Student: The target is a DUF6869 domain-containing protein from Xanthomonadaceae: MEDSIDIETWANAFIELHSIEQEIDTDHPLWWAVERTFHGLRRDDAEDLWDFVLFVLGRRPNENVLSCLAAGPLEDLIAYDGKYFIDRIELLVLHDPAFKHLLGGVWQNQTPSDIWSRVEQCRGAAW

The starting design is an antibody Fv: VH: QVQLVQSGAEVKKPGSSVKVSCKASGGSVEGAIDSWVRQAPGQGLEYLGEVLFVFGVTNYNKKFKGRVTITADKSTSTAYMELSSLRSEDTAVYYCARSYRTGGIHLNSIRYWGQGTMVTVSS VL: DVVMTQSPLSLPVTLGQPASISCRSSQSLLYFNRKNLLNWFQQRPGQSPRRLIYKASNRSSGVPDRFSGSGSGTDFTLKISRVEAEDVGVYYCMQNLHNPPTFGQGTKLEIK

Predicted starting complex, target first:
Amino acid sequence: MEDSIDIETWANAFIELHSIEQEIDTDHPLWWAVERTFHGLRRDDAEDLWDFVLFVLGRRPNENVLSCLAAGPLEDLIAYDGKYFIDRIELLVLHDPAFKHLLGGVWQNQTPSDIWSRVEQCRGAAW
Amino acid sequence: QVQLVQSGAEVKKPGSSVKVSCKASGGSVEGAIDSWVRQAPGQGLEYLGEVLFVFGVTNYNKKFKGRVTITADKSTSTAYMELSSLRSEDTAVYYCARSYRTGGIHLNSIRYWGQGTMVTVSS
Amino acid sequence: DVVMTQSPLSLPVTLGQPASISCRSSQSLLYFNRKNLLNWFQQRPGQSPRRLIYKASNRSSGVPDRFSGSGSGTDFTLKISRVEAEDVGVYYCMQNLHNPPTFGQGTKLEIK
């Protein structure tokens, strides 16, 4: 799969998959779009995952997509690569109200406490 | 369709350990979360813990005070639950169950269940 | 831990009649103002549990439409519009918002 597929195609598949509230089986034709979000957890692919998050957010998708984006790929970037992204997160929050809102759907999960305190200080209301 | 097949029934003495396996077929390991739930005879359901395969990350019910260890072997799509320092009150059917993260809500409900493994602890 | 309380614990029902099971949570299960992380499971005699309802009101794939879930916050209901013989078993609610996930005591449904 699938790293050869551009970020726009990946984002569109993720949006399509999550645009309606449905039970998703792993044999769904678009399941690969979820699988690829886990590839970004290796540091080499984390930049692609970051770009993916921003591309999906920029499409202004519905709340079900935003919920899955926040509590999935964005939360994972913060939990496992937070020290590489936290400065960018803090800067983006200052200029992007949609990103600030998205951050409210992120749970601490495995996020180290020092990174988490910075996330909490810059995000919007938790949702 | 995901199917979960558990290892067979076990009879154990107090103070020993048991390790139950749960092999999945028909599904992806990506995003897979395997949860463990037990049911004592004639009783309800009790959550023990879970593992997220892709990260090997676990969550445990603190009631068991570190007696539960859950592991995952991604290459075989198999999760394991080990319960140590067994007591007679640990006699129960142990179920594995699976859910999938589908864009990040890993707190979604348990969807697929194994057949259960009876563990009997008696002297 | 969040306490899940089911009522009734025993539910004899005439075949073809409706059934209703209540589940109350000691804490709100409302996530993101619109999603209640409350689930319903059915355990037929001698079988593993089977999920019927997730997020309070969504039927799992393959679950007949005579099963429906409703409620929000702390009070939830599972309804069976017309009970059939295969519906005999124990029904559990479960919350998965608060750690650890917790189950109700179960409601045993029987045909009288």

How does it sit?

Tutor: Every structure and outcome here is computed, not measured. Numbering runs sequentially along each chain. In CDR-H3, heavy Arg101 forms a salt bridge with target Asp76, and heavy Arg111 pairs with target Glu23 and Asp25. Heavy Phe55 rests against target Leu41, Asp76 and Tyr80, while light Tyr31 and Phe32 meet target Trp107 and Trp127, respectively.

Student: Would the heavy L107I candidate bind better or worse than the start?

Tutor: Neither; it is predicted to bind about the same. Isoleucine reaches target Trp107, where leucine has no stable contact, but heavy Val57 and Thr102 lose packing, perhaps cancelling the gain. The start remains the current lead.

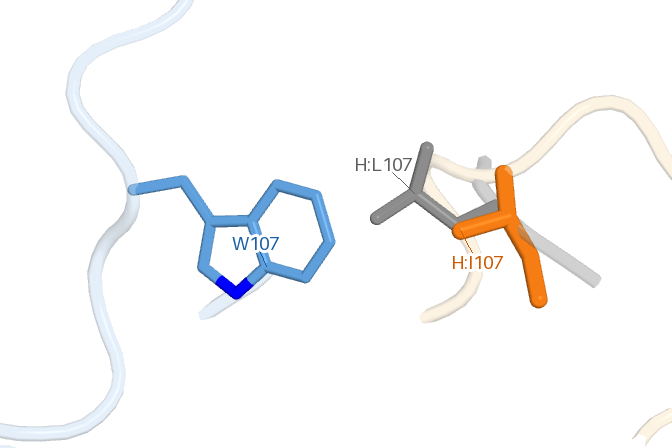
Heavy L107I beside target Trp107, with the old side chain gray, the new one orange and the target blue. Here and below, any dashes link polar atoms that lie close in one sampled model; the text goes by what most predictions agree on, which may be fewer bonds.

Student: What is your verdict on heavy E30I, Y100L and G104S: help, hindrance or neither?

Tutor: A predicted help, so this becomes the current lead. Heavy Ile30 removes a negative charge beside target Glu35 and adds packing on target Phe38. Heavy Leu100 keeps tyrosine's contacts with target Thr26 and Trp31 and adds Asp25. Heavy Ser104 reaches target Trp107, which glycine does not. Any of these could contribute.

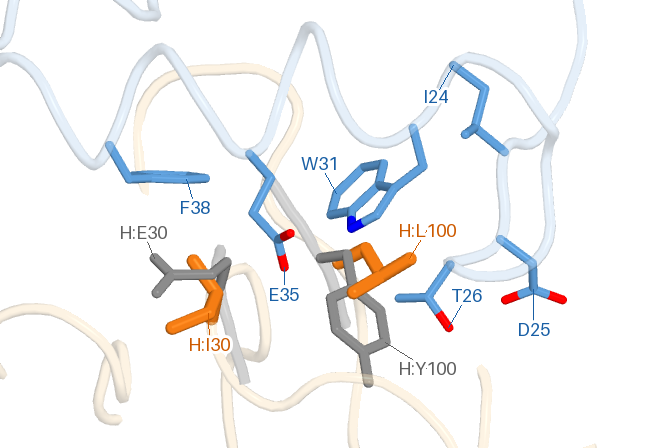
Heavy Y100L and E30I with target Asp25, Thr26, Trp31, Glu35 and Phe38.

Student: How does heavy L100Y, G103L and S104G compare with the current lead?

Tutor: It falls short in predicted affinity. Heavy Leu103 finds target Cys68, but the reversions give up packing on target Asp25 and Trp107. A backbone hydrogen bond between heavy Gly104 and target Ala71 apparently does not compensate.

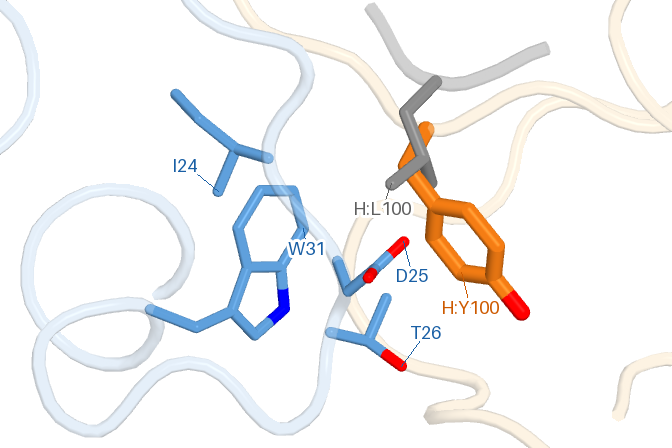
Heavy L100Y with target Ile24, Asp25, Thr26 and Trp31.

Student: Does heavy L100I, R101E and G103S gain or lose affinity?

Tutor: It is expected to lose a great deal. No reliable binding arrangement emerges, so the new contacts are unknown. The charge reversal is a plausible cause, since heavy Arg101 pairs with target Asp76, which should repel glutamate, but that change is not isolated.

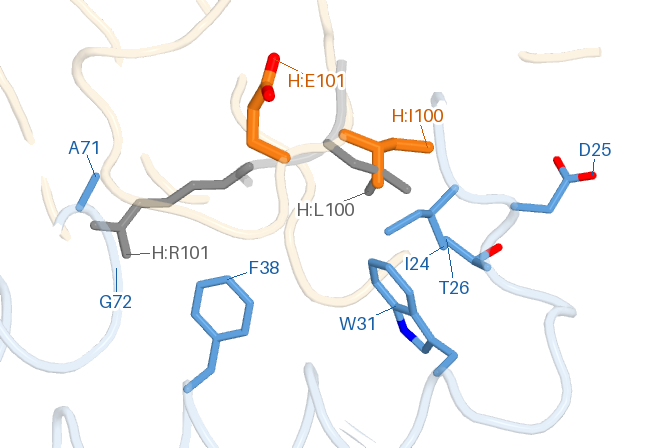
Heavy L100I and R101E with target Asp25, Thr26, Trp31 and Phe38.

Student: Would heavy R111L bind better or worse than the current lead?

Tutor: Worse, by prediction. Leucine cannot replace arginine's salt bridges to target Glu23 and Asp25, and heavy Tyr112 loses its hydrogen bond to that aspartate. This acidic loop seems to prefer a positive partner.

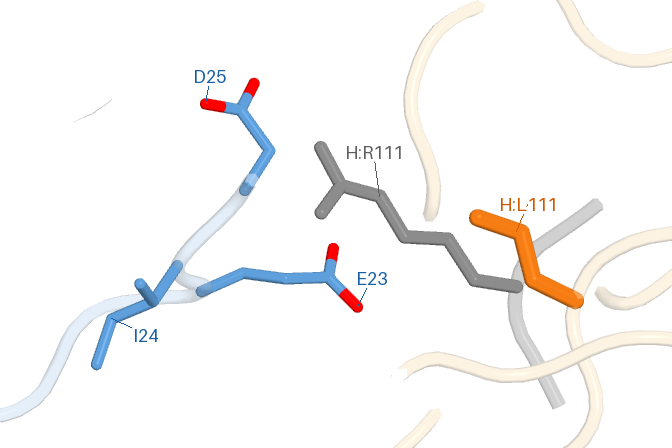
Heavy R111L with target Glu23, Ile24 and Asp25.

Student: Are heavy F55W and S104F with light Y31L a help or a hindrance?

Tutor: A computed hindrance. Heavy Trp55 trades target Tyr80 for Asp76, and heavy Phe104 leaves target Trp107 for Ser67 and Cys68. Light Leu31 settles against target Trp107, which tyrosine only grazes. These exchanges do not clearly explain the loss.

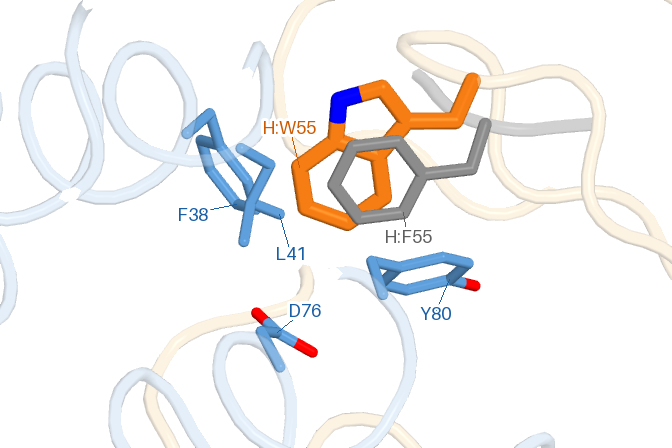
Heavy F55W with target Phe38, Leu41, Asp76 and Tyr80.

Student: How does the candidate with heavy S28Y and G31F plus light K55N compare?

Tutor: Its modelled affinity falls short of the current lead's. Heavy Phe31 adds packing on target Trp31, Glu35 and Phe38, but heavy Ile30 loses its hold on that phenylalanine. Heavy Tyr28 drops the backbone hydrogen bond to target Thr26, and light Asn55 drops the salt bridge to target Glu21. The extra bulk may not repay those polar losses.

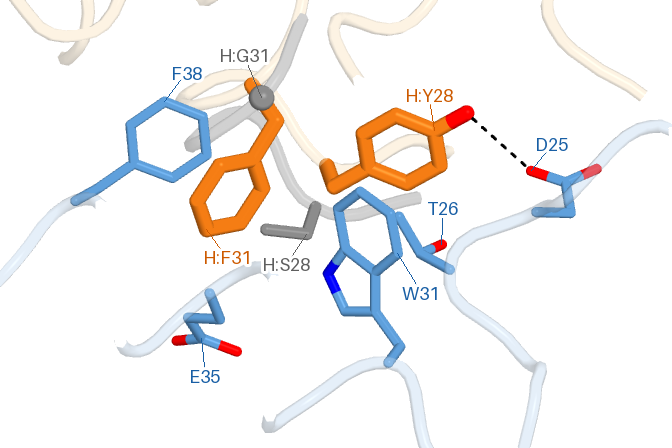
Heavy G31F and S28Y with target Asp25, Thr26, Trp31, Glu35 and Phe38.

Student: Is affinity gained or lost with heavy L100Y, G103L and S104A?

Tutor: Lost, according to the prediction. Heavy Leu103 covers target Ser67, Cys68 and Ala71, while heavy Ala104 keeps target Trp107 and bonds to Ala71 through the backbone. Heavy Tyr100 again lacks leucine's contact with target Asp25, making it a suspect, though not a proven cause.

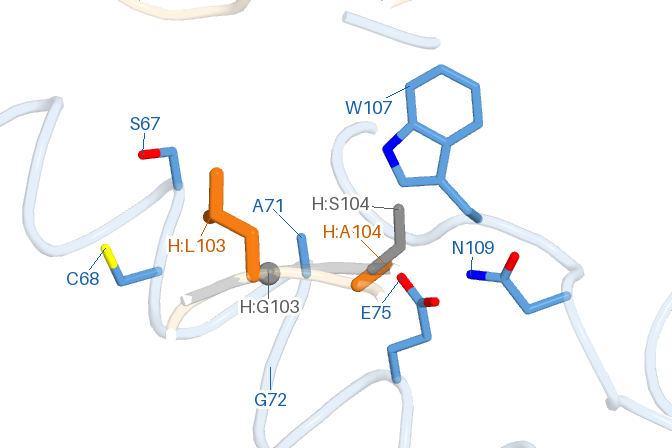
Heavy S104A and G103L with target Ser67, Cys68, Ala71 and Trp107.

Student: Would heavy R101N, L107D and R111E bind better or worse?

Tutor: Far worse in the prediction, which cannot place the antibody with confidence. Both salt-bridging arginines disappear, along with a leucine that in the current lead touches target Trp107. Bringing negative charges to this acidic surface probably compounds the damage.

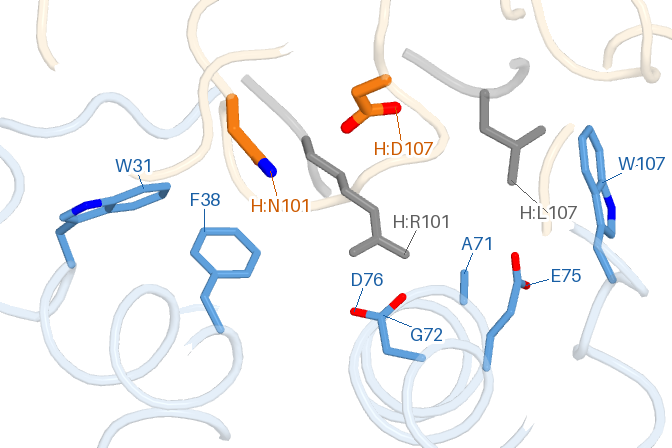
Heavy R101N and L107D with target Phe38, Glu75, Asp76 and Trp107.

Student: And your verdict on heavy R111Q?

Tutor: A hindrance to predicted binding. Glutamine only brushes target Glu23 and Ile24, and the salt bridges vanish, as does heavy Tyr112's bond to target Asp25. Taken with the leucine result, this suggests that charge matters here and polarity alone is insufficient.

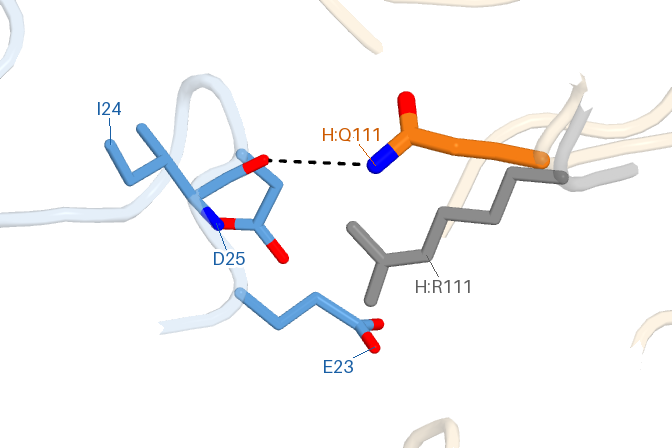
Heavy R111Q with target Glu23, Ile24 and Asp25.

Student: How do heavy I30K and V54F with light N33K measure up?

Tutor: This candidate is predicted to outperform the current lead, and replaces it. Heavy Lys30 keeps the packing on target Glu35 and Phe38 and adds a hydrogen bond to His39. Light Lys33 turns a hydrogen bond with target Glu63 into a salt bridge. Heavy Phe54 loses valine's contact with target Phe38, and heavy Arg111 and Tyr112 release target Asp25. Lysines near acidic residues plausibly outweigh those losses, although no change is tested alone.

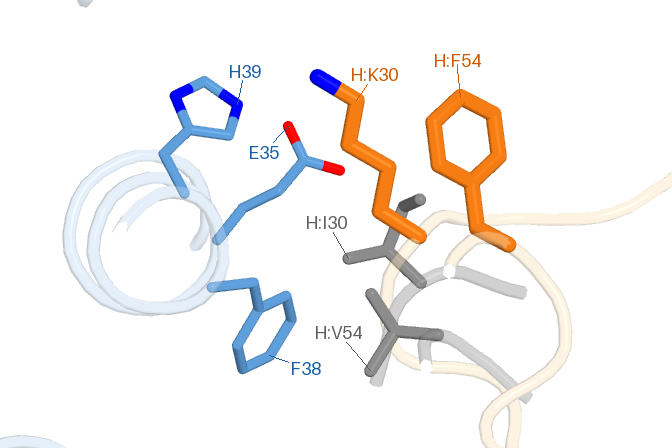
Heavy I30K and V54F with target Glu35, Phe38 and His39.

Student: Do heavy L100Y and S104A with light F32Y gain or lose affinity?

Tutor: They lose predicted affinity. Light Tyr32 adds a hydrogen bond to target His101, but heavy Tyr100 gives up target Asp25 and Trp31. Heavy Ser104 now hydrogen-bonds to target Glu75 and Asn109, and alanine, lacking a hydroxyl, keeps neither bond. Either heavy change could be responsible.

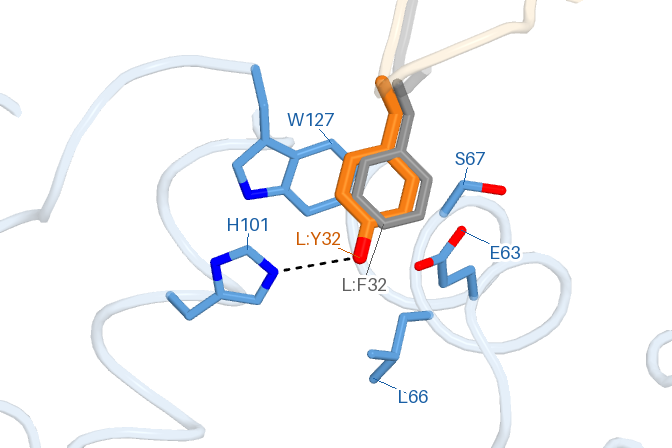
Light F32Y with target Glu63, Leu66, Ser67, His101 and Trp127.

Student: Would heavy G31S and T58S with light Y31T bind better or worse?

Tutor: Far worse, as modelled. In the current lead, light Tyr31 lies against target Ser67, Ala71, Trp107 and Trp127 and bonds to the backbones of Ser67 and Gly105. The shorter threonine merely skims target Trp107. Heavy Ser58 loses a backbone bond to target Gln110, and heavy Ser31 adds little. The antibody also shifts, detaching heavy Leu100. Losing the tyrosine may contribute, but it is not changed alone.

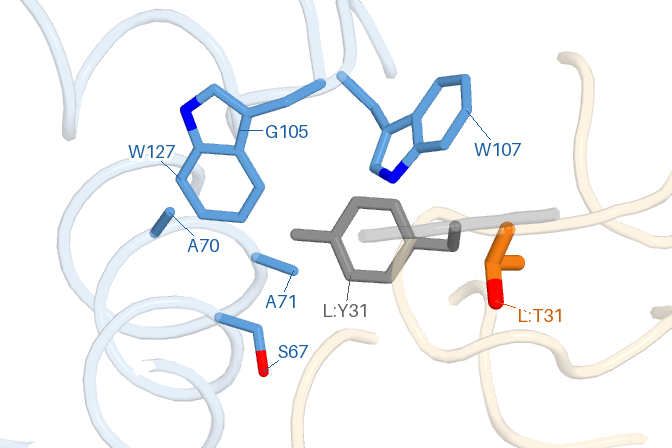
Light Y31T with target Ser67, Ala71, Gly105, Trp107 and Trp127.

Student: Is heavy G103M a help, a hindrance or neither?

Tutor: A help to computed binding, and it joins the current lead. Glycine hardly reaches target Ala71 and Gly72, whereas methionine lies against Ser67 and Cys68. Light Phe32 also gains target Leu66. The flexible side chain probably fills unused space. Leucine reaches the same patch in losing candidates, but those also carry heavy Tyr100 and lack Ser104.

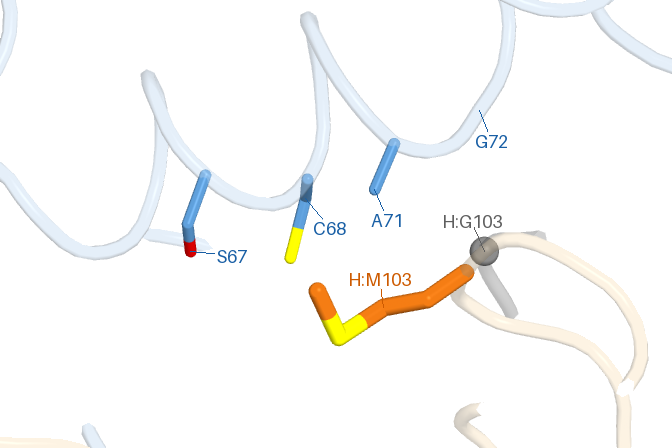
Heavy G103M with target Ser67, Cys68, Ala71 and Gly72.

Student: How do heavy L52F and L100N with light N58F compare with the current lead?

Tutor: They are expected to fall short. Heavy Phe52 gains target Phe38 as heavy Phe55 loses it, and light Phe58 reaches target Glu21. Heavy Asn100 exchanges leucine's packing on target Asp25, Thr26 and Trp31 for a hydrogen bond to the Ile24 backbone, possibly a poor trade.

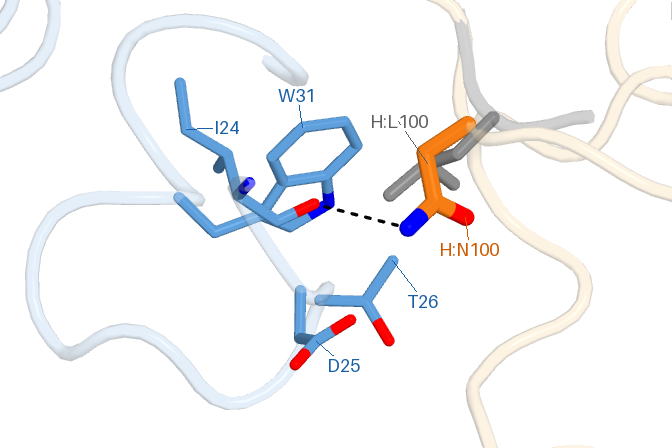
Heavy L100N with target Ile24, Asp25, Thr26 and Trp31.

Student: Which design is best overall?

Tutor: The one carrying heavy E30K, V54F, Y100L, G103M and G104S with light N33K. It is predicted to bind far better than the start, with a confidently modelled interface.

Its sequence is: VH: QVQLVQSGAEVKKPGSSVKVSCKASGGSVKGAIDSWVRQAPGQGLEYLGEVLFFFGVTNYNKKFKGRVTITADKSTSTAYMELSSLRSEDTAVYYCARSLRTMSIHLNSIRYWGQGTMVTVSS VL: DVVMTQSPLSLPVTLGQPASISCRSSQSLLYFKRKNLLNWFQQRPGQSPRRLIYKASNRSSGVPDRFSGSGSGTDFTLKISRVEAEDVGVYYCMQNLHNPPTFGQGTKLEIK

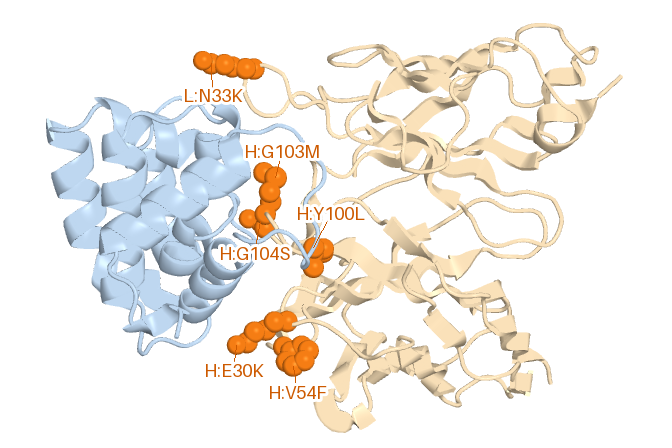
The whole final complex, with the target pale blue, the binder pale orange and side chains that differ from the start as orange spheres.

Student: What does this target want from a binder?

Tutor: The predictions favor positive side chains facing its acidic residues: heavy Arg101 at target Asp76 and heavy Arg111 at target Glu23, probably supported by heavy Lys30 and light Lys33 near target Glu35 and Glu63.

They also favor close packing, with heavy Leu100 against target Thr26 and Trp31 and heavy Met103 against target Ser67 and Cys68. Small, polar heavy Ser104 bonds to target Ala71 and Glu75. Aromatic rings complete the interface: heavy Phe55 on target Phe38 and Leu41, and light Tyr31 and Phe32 around target Ser67 and Trp127.

The evidence is cleanest for heavy Arg111 and Met103, which single changes isolate. The predictions argue against neutralizing or reversing the CDR-H3 arginines, putting tyrosine or asparagine at heavy position 100, shrinking light Tyr31, or adding bulk at the expense of existing polar bonds.